# Design review: a minibinder for a MobA-like protein

A proline at the end of a strand sits in the middle of this binding site, with hydrophobic side chains beside it and mostly acidic residues farther out. It belongs to the target, a MobA-like NTP transferase domain-containing protein from Aeromicrobium.

Target sequence: MPPTADWDAIVLAGGRGSRLGGVDKAALEVGGETLLARTLLAVEGAGRVIVAGDPRPLPEGTIVVQEEPRFAGPAAAIGAAMAEVRAPYVFLSGCDHPFLSDAVDLLLDSASGDGVIAIDGDGRRQYLMSVLDAAALRASIAAQPTLVDLSVRTLLVPLELMEIPIPVRAALDIDTWHDQKQALAEGNRDG

Starting minibinder: NYEKLSEKQVLMRVVAALNELARRGMTKRNKAKIKQIVSEYRKLRRGEITKSELLEFVERVLAQ

Predicted starting complex, target first:
């Protein structure tokens, strides 16, 4: 039987870009919650939530996968996770956006055809903030000679994605937010 | 003359409107306004409305 929701979520929580200053980005806290916890909450409406990365304690019901070989890159991680996807659409996310929750429903409500992809104020596509037709994504995966060291951008090239503008806060990544918070804390001791 | 704006300039104005609504607060009402603006932007991209129609709609939503 298909899952009860129209969409599943893939959350990329590992790989070479998973670190900030030698610490696991997924474990960095914003507002008293880890980035991973904030991401999982943002996508809690999914039928299945699949986290790709090293095994770690996760809420009951969360599916964990790992790309082979380890650190084969984000496309390989998506490929591993797609084995667990059952819904017709998949929400594809990393753990880099502390305010992802501001964009999730907007992207889901906009999804049609091959899918949608968020764009920021510079018009830059946010490949780890997208809702993709699962069959179209599987077709692209099957067409690749290898997923090892393949970028998400290259994996998604065959899909015709509608670009969805999002509020700037939703596009703010942890590196930028961390720098802004640090600058504010150093400049403002009263509020 | 909105019709003289480039596609990128139109996008920048749409994103600025979304940012203004978010700055006012991510309330249920403002989230609905954001969704309305994005829905109209999609109509522009599909050739269903003009740049003027989109940006006049955006102005009306922001004025509410």
């Amino acid at each position: 039987m298909p899952p009860t929701a129209d969409w599943d979520a893939i959350v990329l929580a590992g790989g070479r870009g998973s670190r900030l200053g030698g610490v696991d980005k997924a474990a960095l806290e914003v507002g008293g919650e880890t980035l991973l916890a904030r991401t999982l909450l943002a996508v809690e409406g999914a039928g299945r939530v699949i986290v790709a990365g090293d095994p770690r304690p996760l809420p009951e019901g969360t599916i964990v996968v790992q790309e082979e070989p380890r650190f084969a890159g984000p496309a390989a991680a998506i490929g591993a996770a797609m084995a667990e996807v059952r819904a017709p659409y998949v929400f594809l996310s990393g753990c880099d956006h502390p305010f992802l929750s501001d964009a999730v429903d907007l992207l889901l409500d906009s999804a049609s055809g091959d899918g949608v992809i968020a764009i920021d104020g510079d018009g830059r596509r946010q490949y780890l903030m997208s809702v993709l037709d699962a069959a179209a994504l599987r077709a692209s995966i099957a067409a690749q000679p290898t997923l090892v060291d393949l970028s998400v951008r290259t994996l998604l090239v065959p899909l015709e994605l509608m670009e969805i503008p999002i509020p700037v806060r939703a596009a703010l990544d942890i590196d930028t937010w961390h720098d802004q918070k640090q600058a504010l804390a150093e400049g403002n001791r009263d509020g | 003359n909105y019709e003289k704006l480039s596609e990128k300039q139109v996008l920048m104005r749409v994103v600025a409107a979304l940012n203004e609504l978010a700055r006012r607060g991510m309330t249920k009402r403002n989230k609905a306004k954001i969704k309305q603006i994005v829905s109209e932007y999609r109509k522009l991209r599909r050739g269903e409305i003009t740049k003027s129609e989109l940006l006049e709609f955006v102005e009306r939503v922001l004025a509410q």

All structures here are computer models, and every effect on binding is predicted from them rather than measured.

The binder has 64 residues, so any higher residue number belongs to the target. Its L11, V14 and L18 in helix 1 and Y41 in helix 2 gather around that proline, P165. Helix 2 also covers target L106 and M162, while its K35 and R45 form salt bridges with D109 and E163. Each mutant is made from, and compared with, the parent sequence, meaning the best design so far.

## 1. N19L

The helix 1 change N19L is predicted to impair binding severely. The parent's asparagine rests against target V168 and hydrogen-bonds to its backbone. Leucine is similar in size but cannot make that bond, which may explain why the mutant has no reliable bound model.

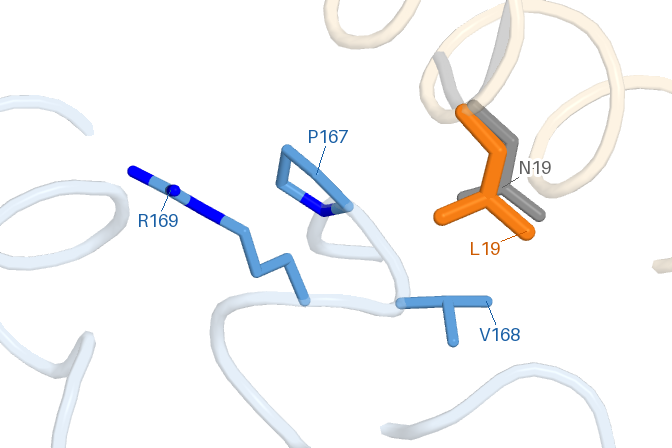
N19L overlaid on the parent's pose, with the old side chain in gray, the new one in orange and target P167, V168 and R169 in blue. Dashes in these pictures mark polar contacts in a single prediction; the text follows the consensus of the predictions, so the two can differ.

## 2. M26R

With M26R, in the loop between the helices, the mutant ranks higher and becomes the parent sequence. Methionine lies against target D102, whereas arginine lies against R169 despite their like charges. Elsewhere, binder K35 gains a salt bridge to D105, and the hydrogen bond from R42 moves from the backbone of S110 to its side chain. The benefit may come from these adjustments, since the local contact hardly explains it.

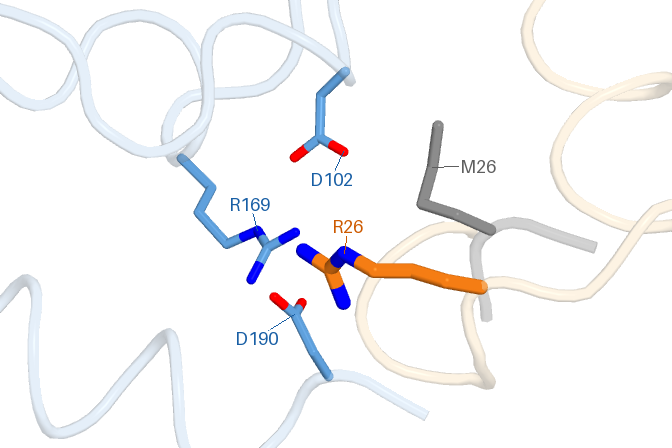
M26R beside target D102, R169 and D190.

## 3. L18N, R26Y, Y41L and R45K

Combining L18N, R26Y, Y41L and R45K decreases predicted affinity sharply. In the parent, L18 and Y41 touch target P165, R26 meets R169, and R45 pairs with E163. The mutant cannot be placed with confidence. Disturbing the cover over P165 is a plausible cause, but the effects of the changes cannot be separated here.

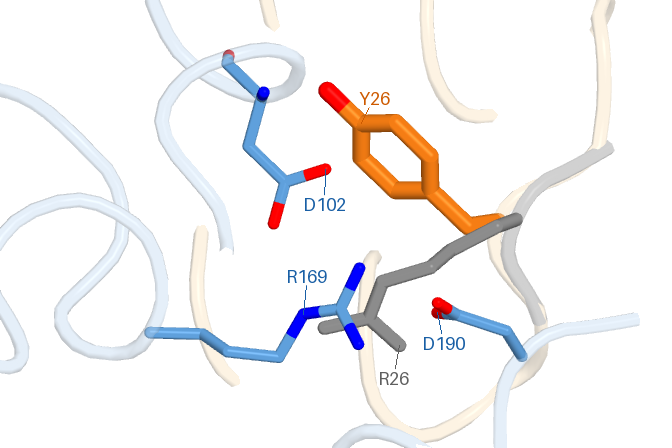
R26Y superimposed on the parent's pose, near target D102, R169 and D190.

## 4. L18Q

The helix 1 mutant L18Q is predicted to bind far more weakly. Leucine spans target P165, I166 and P167, a nonpolar stretch where the strand runs into a loop. With glutamine, no dependable pose emerges, probably because this surface offers an amide little in return for the water it must shed.

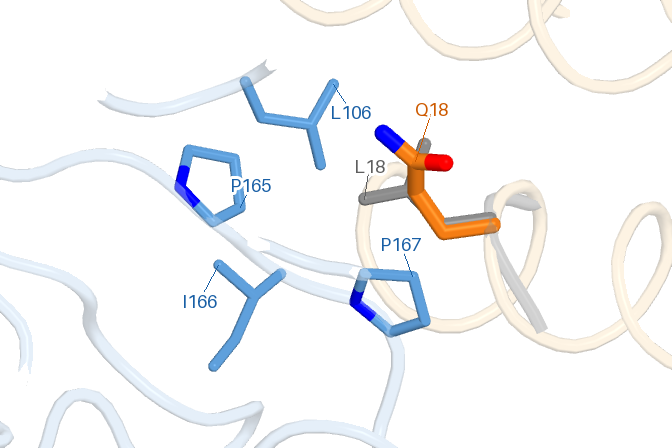
L18Q overlaid on the parent's pose, with target L106, P165, I166 and P167.

## 5. R26G

The loop change R26G is predicted to impair binding. Glycine gives up the contact with target R169 and makes no lasting replacement. The hydrogen bond from binder N19 to V168 and the K35 salt bridge to D105 also disappear, and R42 returns to the backbone of S110. A more flexible loop may hold the neighboring helices less precisely.

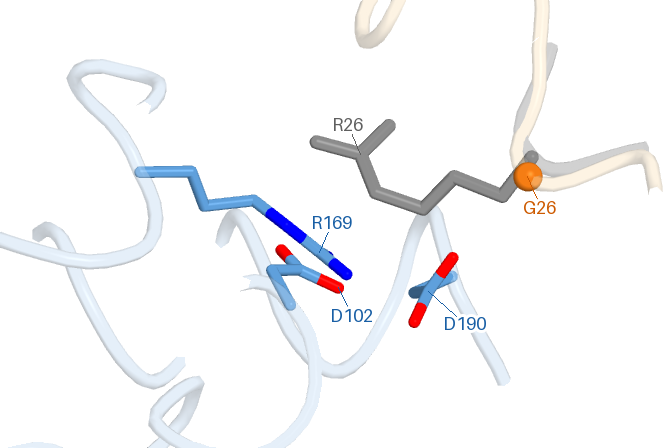
R26G near target D102, R169 and D190.

## 6. Y41L

On its own, Y41L in helix 2 ranks far lower. The parent's tyrosine lies against target P165, while the leucine mutant has no convincing placement. Aromatic rings pair well with proline rings, so a smaller aliphatic group probably lacks the necessary shape or reach. This change could suffice to explain mutant 3.

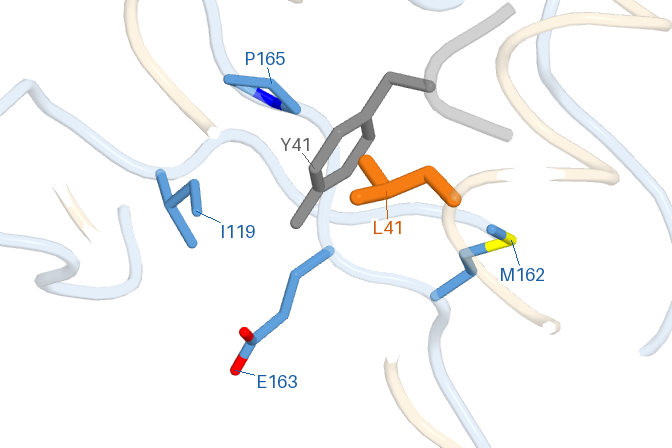
Y41L with target I119, M162, E163 and P165.

## 7. L18V

The L18V mutant is predicted to bind much worse. Valine still touches target I166 and P167 but no longer reaches P165, and a new contact between binder M12 and D122 does not compensate. Together with L18Q, this suggests that position 18 needs both leucine's length and its nonpolar character.

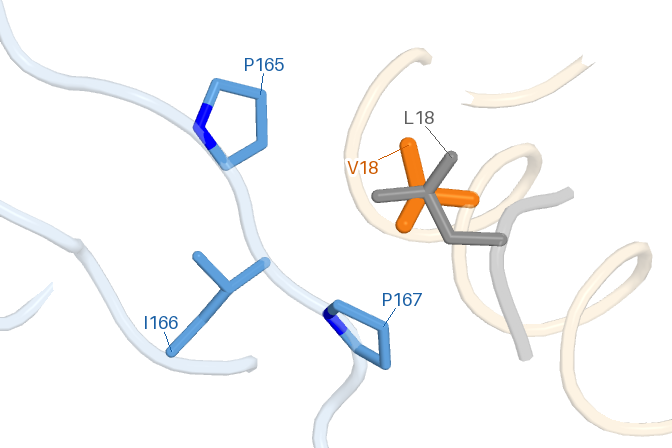
L18V beside target P165, I166 and P167.

## 8. L11Y, L18S, V38K and Y41R

Predicted affinity decreases steeply with L11Y, L18S, V38K and Y41R together. The parent uses L11, L18 and Y41 to surround target P165, with L11 also touching I119 and V38 covering L106. The mutant yields no trustworthy pose. Polar and charged groups probably suit this hydrophobic face poorly, though no single change can be blamed.

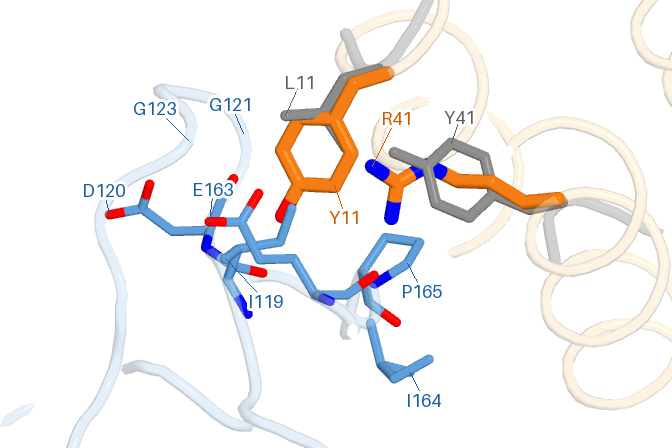
L11Y and Y41R superimposed on the parent's pose, with target residues including I119, G121, E163 and P165.

## 9. M12A

The helix 1 change M12A is predicted to improve binding and joins M26R in the parent sequence. Methionine and alanine both merely graze target G121, so the contacts do not explain the gain. Alanine's strong preference for helices may contribute.

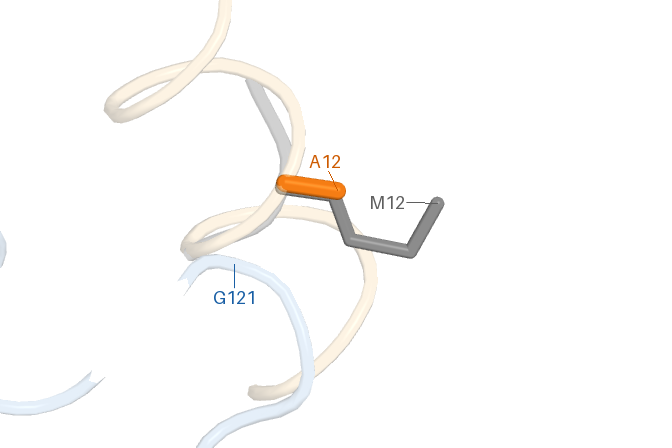
M12A next to target G121.

## 10. L18A, R26Q, I34D and R45F

The mutant carrying L18A, R26Q, I34D and R45F ranks far lower. In the current parent, R26 forms a salt bridge with target D102 while staying near R169, and R45 pairs with E163. The changes remove those positive charges, shorten the side chain over P165 and put an acid where I34 meets target L106. Any of these could contribute, and the bound arrangement is too uncertain to say more.

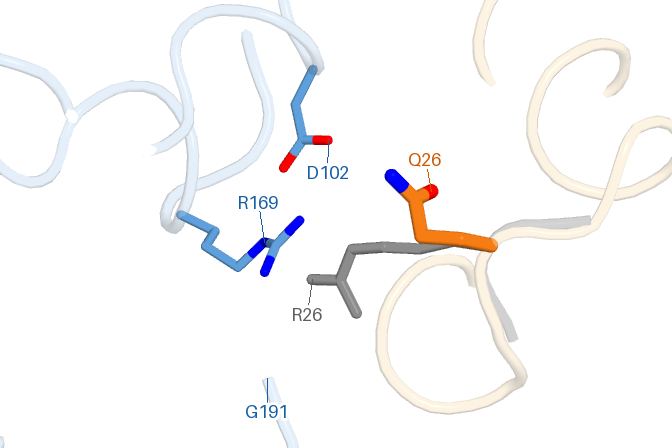
R26Q overlaid on the parent's pose, near target D102, R169 and G191.

## 11. A12S, V15E, R26V and K35R

Together, A12S, V15E, R26V and K35R are predicted to impair binding greatly. In the parent, A12 and V15 face target G121, R26 pairs with D102, and K35 bridges to D105 and D109. No reliable complex is obtained for the mutant. Glutamate at position 15 might be repelled by target D120 and D122, but that change is not tested alone.

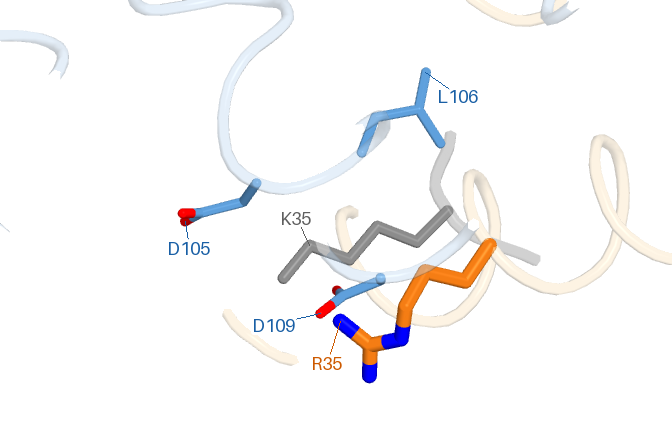
K35R with target D105, L106 and D109.

## 12. R45Q

With R45Q in helix 2, the design is predicted to bind more weakly. The salt bridge to target E163 gives way to a hydrogen bond with that residue's backbone. Binder K35 also loses its bridge to D105, and R42 switches to the backbone of S110. In this setting, the new bond apparently does not repay the lost charge pairing.

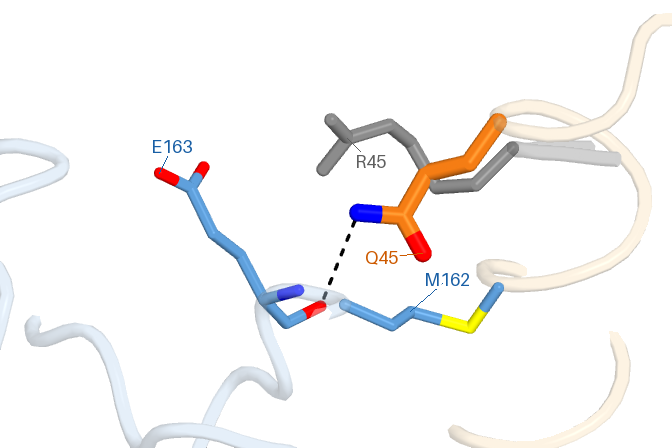
R45Q beside target M162 and E163.

## 13. N19S

The N19S mutant is predicted to bind far worse. Serine keeps a hydrogen bond to the backbone of target V168 but leans against P167, while binder V15 now touches V168. Farther away, R26 leaves R169 and K35 loses its bridge to D105. Considered with N19L, this suggests that the bond must be made at asparagine's reach, with a shorter side chain shifting the binder.

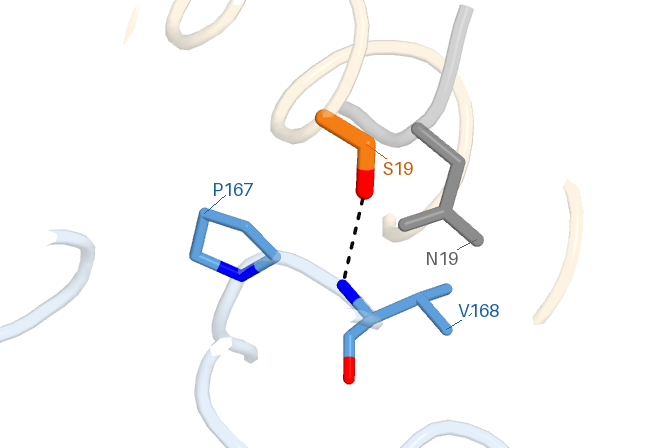
N19S with target P167 and V168.

## 14. R26M

The reversion R26M ranks lower. Methionine touches target D102 but cannot form arginine's salt bridge with it. Binder K35 loses its bridge to D105 and its contact with L106, and R42 moves back to the backbone of S110. The result mirrors mutant 2, and arginine stays.

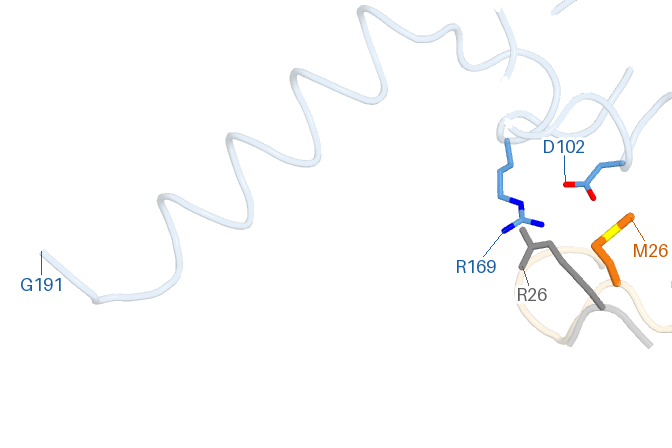
R26M near target D102, R169 and G191.

## 15. R26M, A32E, I34M and R45Q

The combination of R26M, A32E, I34M and R45Q leaves predicted affinity essentially unchanged, and the parent sequence is retained. M26 and Q45 again give up the salt bridges to target D102 and E163, K35 loses those to D105 and D109, and position 32 remains out of steady contact. However, M34 reaches P167 as well as L106, binder A22 meets P167, V15 meets V168, and N19 adds a hydrogen bond to the backbone of R169. Since R26M and R45Q each rank lower alone, the closer fit along this target loop may offset their cost.

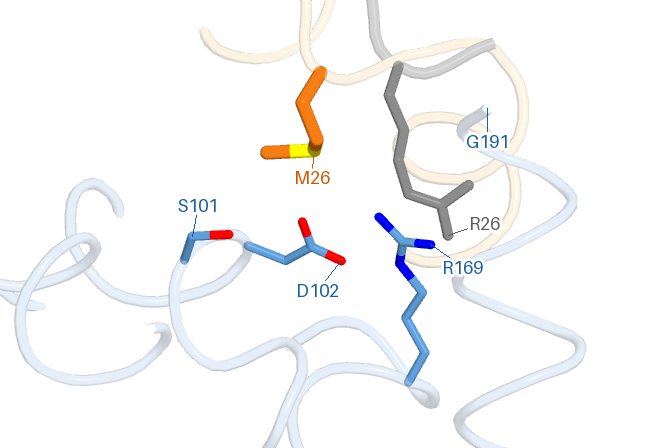
R26M with target S101, D102, R169 and G191.

## 16. R13L, A22Q, R42L and R45Q

The mutant with R13L, A22Q, R42L and R45Q is predicted to bind more tightly, and all four changes are kept. In helix 1, position 13 has no lasting target contact before or after, while Q22 reaches where alanine does not, hydrogen-bonding to D102 and touching P167. In helix 2, L42 lets go of S110 but stays on the nonpolar M162 and I164. Q45 trades the salt bridge for contact with M162 and E163, including a bond to the latter's backbone.

Binder V38 also gains contact with P165 as L11 loses it, and the K35 bridge to D105 disappears. Because R45Q alone ranks lower, the gain presumably depends on its companions, though none is isolated.

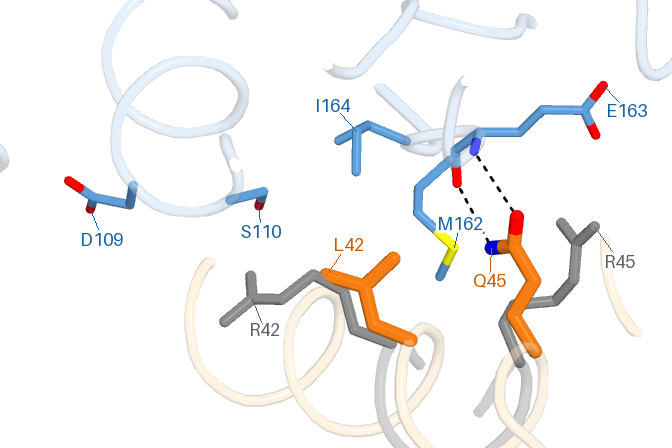
R42L and R45Q beside target D109, S110, M162, E163 and I164.

## What this target wants from a binder

Mutant 16 is the best design overall and ranks far higher than the start. It carries M12A, R13L, A22Q, M26R, R42L and R45Q.

Final sequence: NYEKLSEKQVLALVVAALNELQRRGRTKRNKAKIKQIVSEYLKLQRGEITKSELLEFVERVLAQ

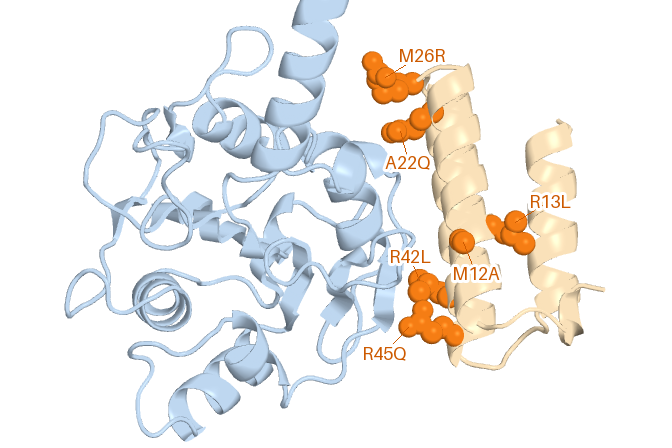
The final complex, with the target in pale blue, the binder in pale orange and the side chains that differ from the start as orange spheres.

The predictions favor a close hydrophobic fit around target P165, with leucine at binder position 18 and tyrosine at 41, supported by asparagine at 19 bonding to the backbone of V168. Nonpolar side chains at 34, 38 and 42 extend this surface over target L106, M162 and I164, although their individual contributions are untested.

At the edges, the predictions prefer arginine to methionine or glycine at 26, and alanine to methionine at 12. The best design meets target D102, D109 and E163 with Q22, K35 and Q45, but glutamine at 45 is favored only alongside other changes. The clearest things to avoid are a shorter or polar residue at 18, leucine in place of the ring at 41, and a nonpolar or shorter side chain at 19.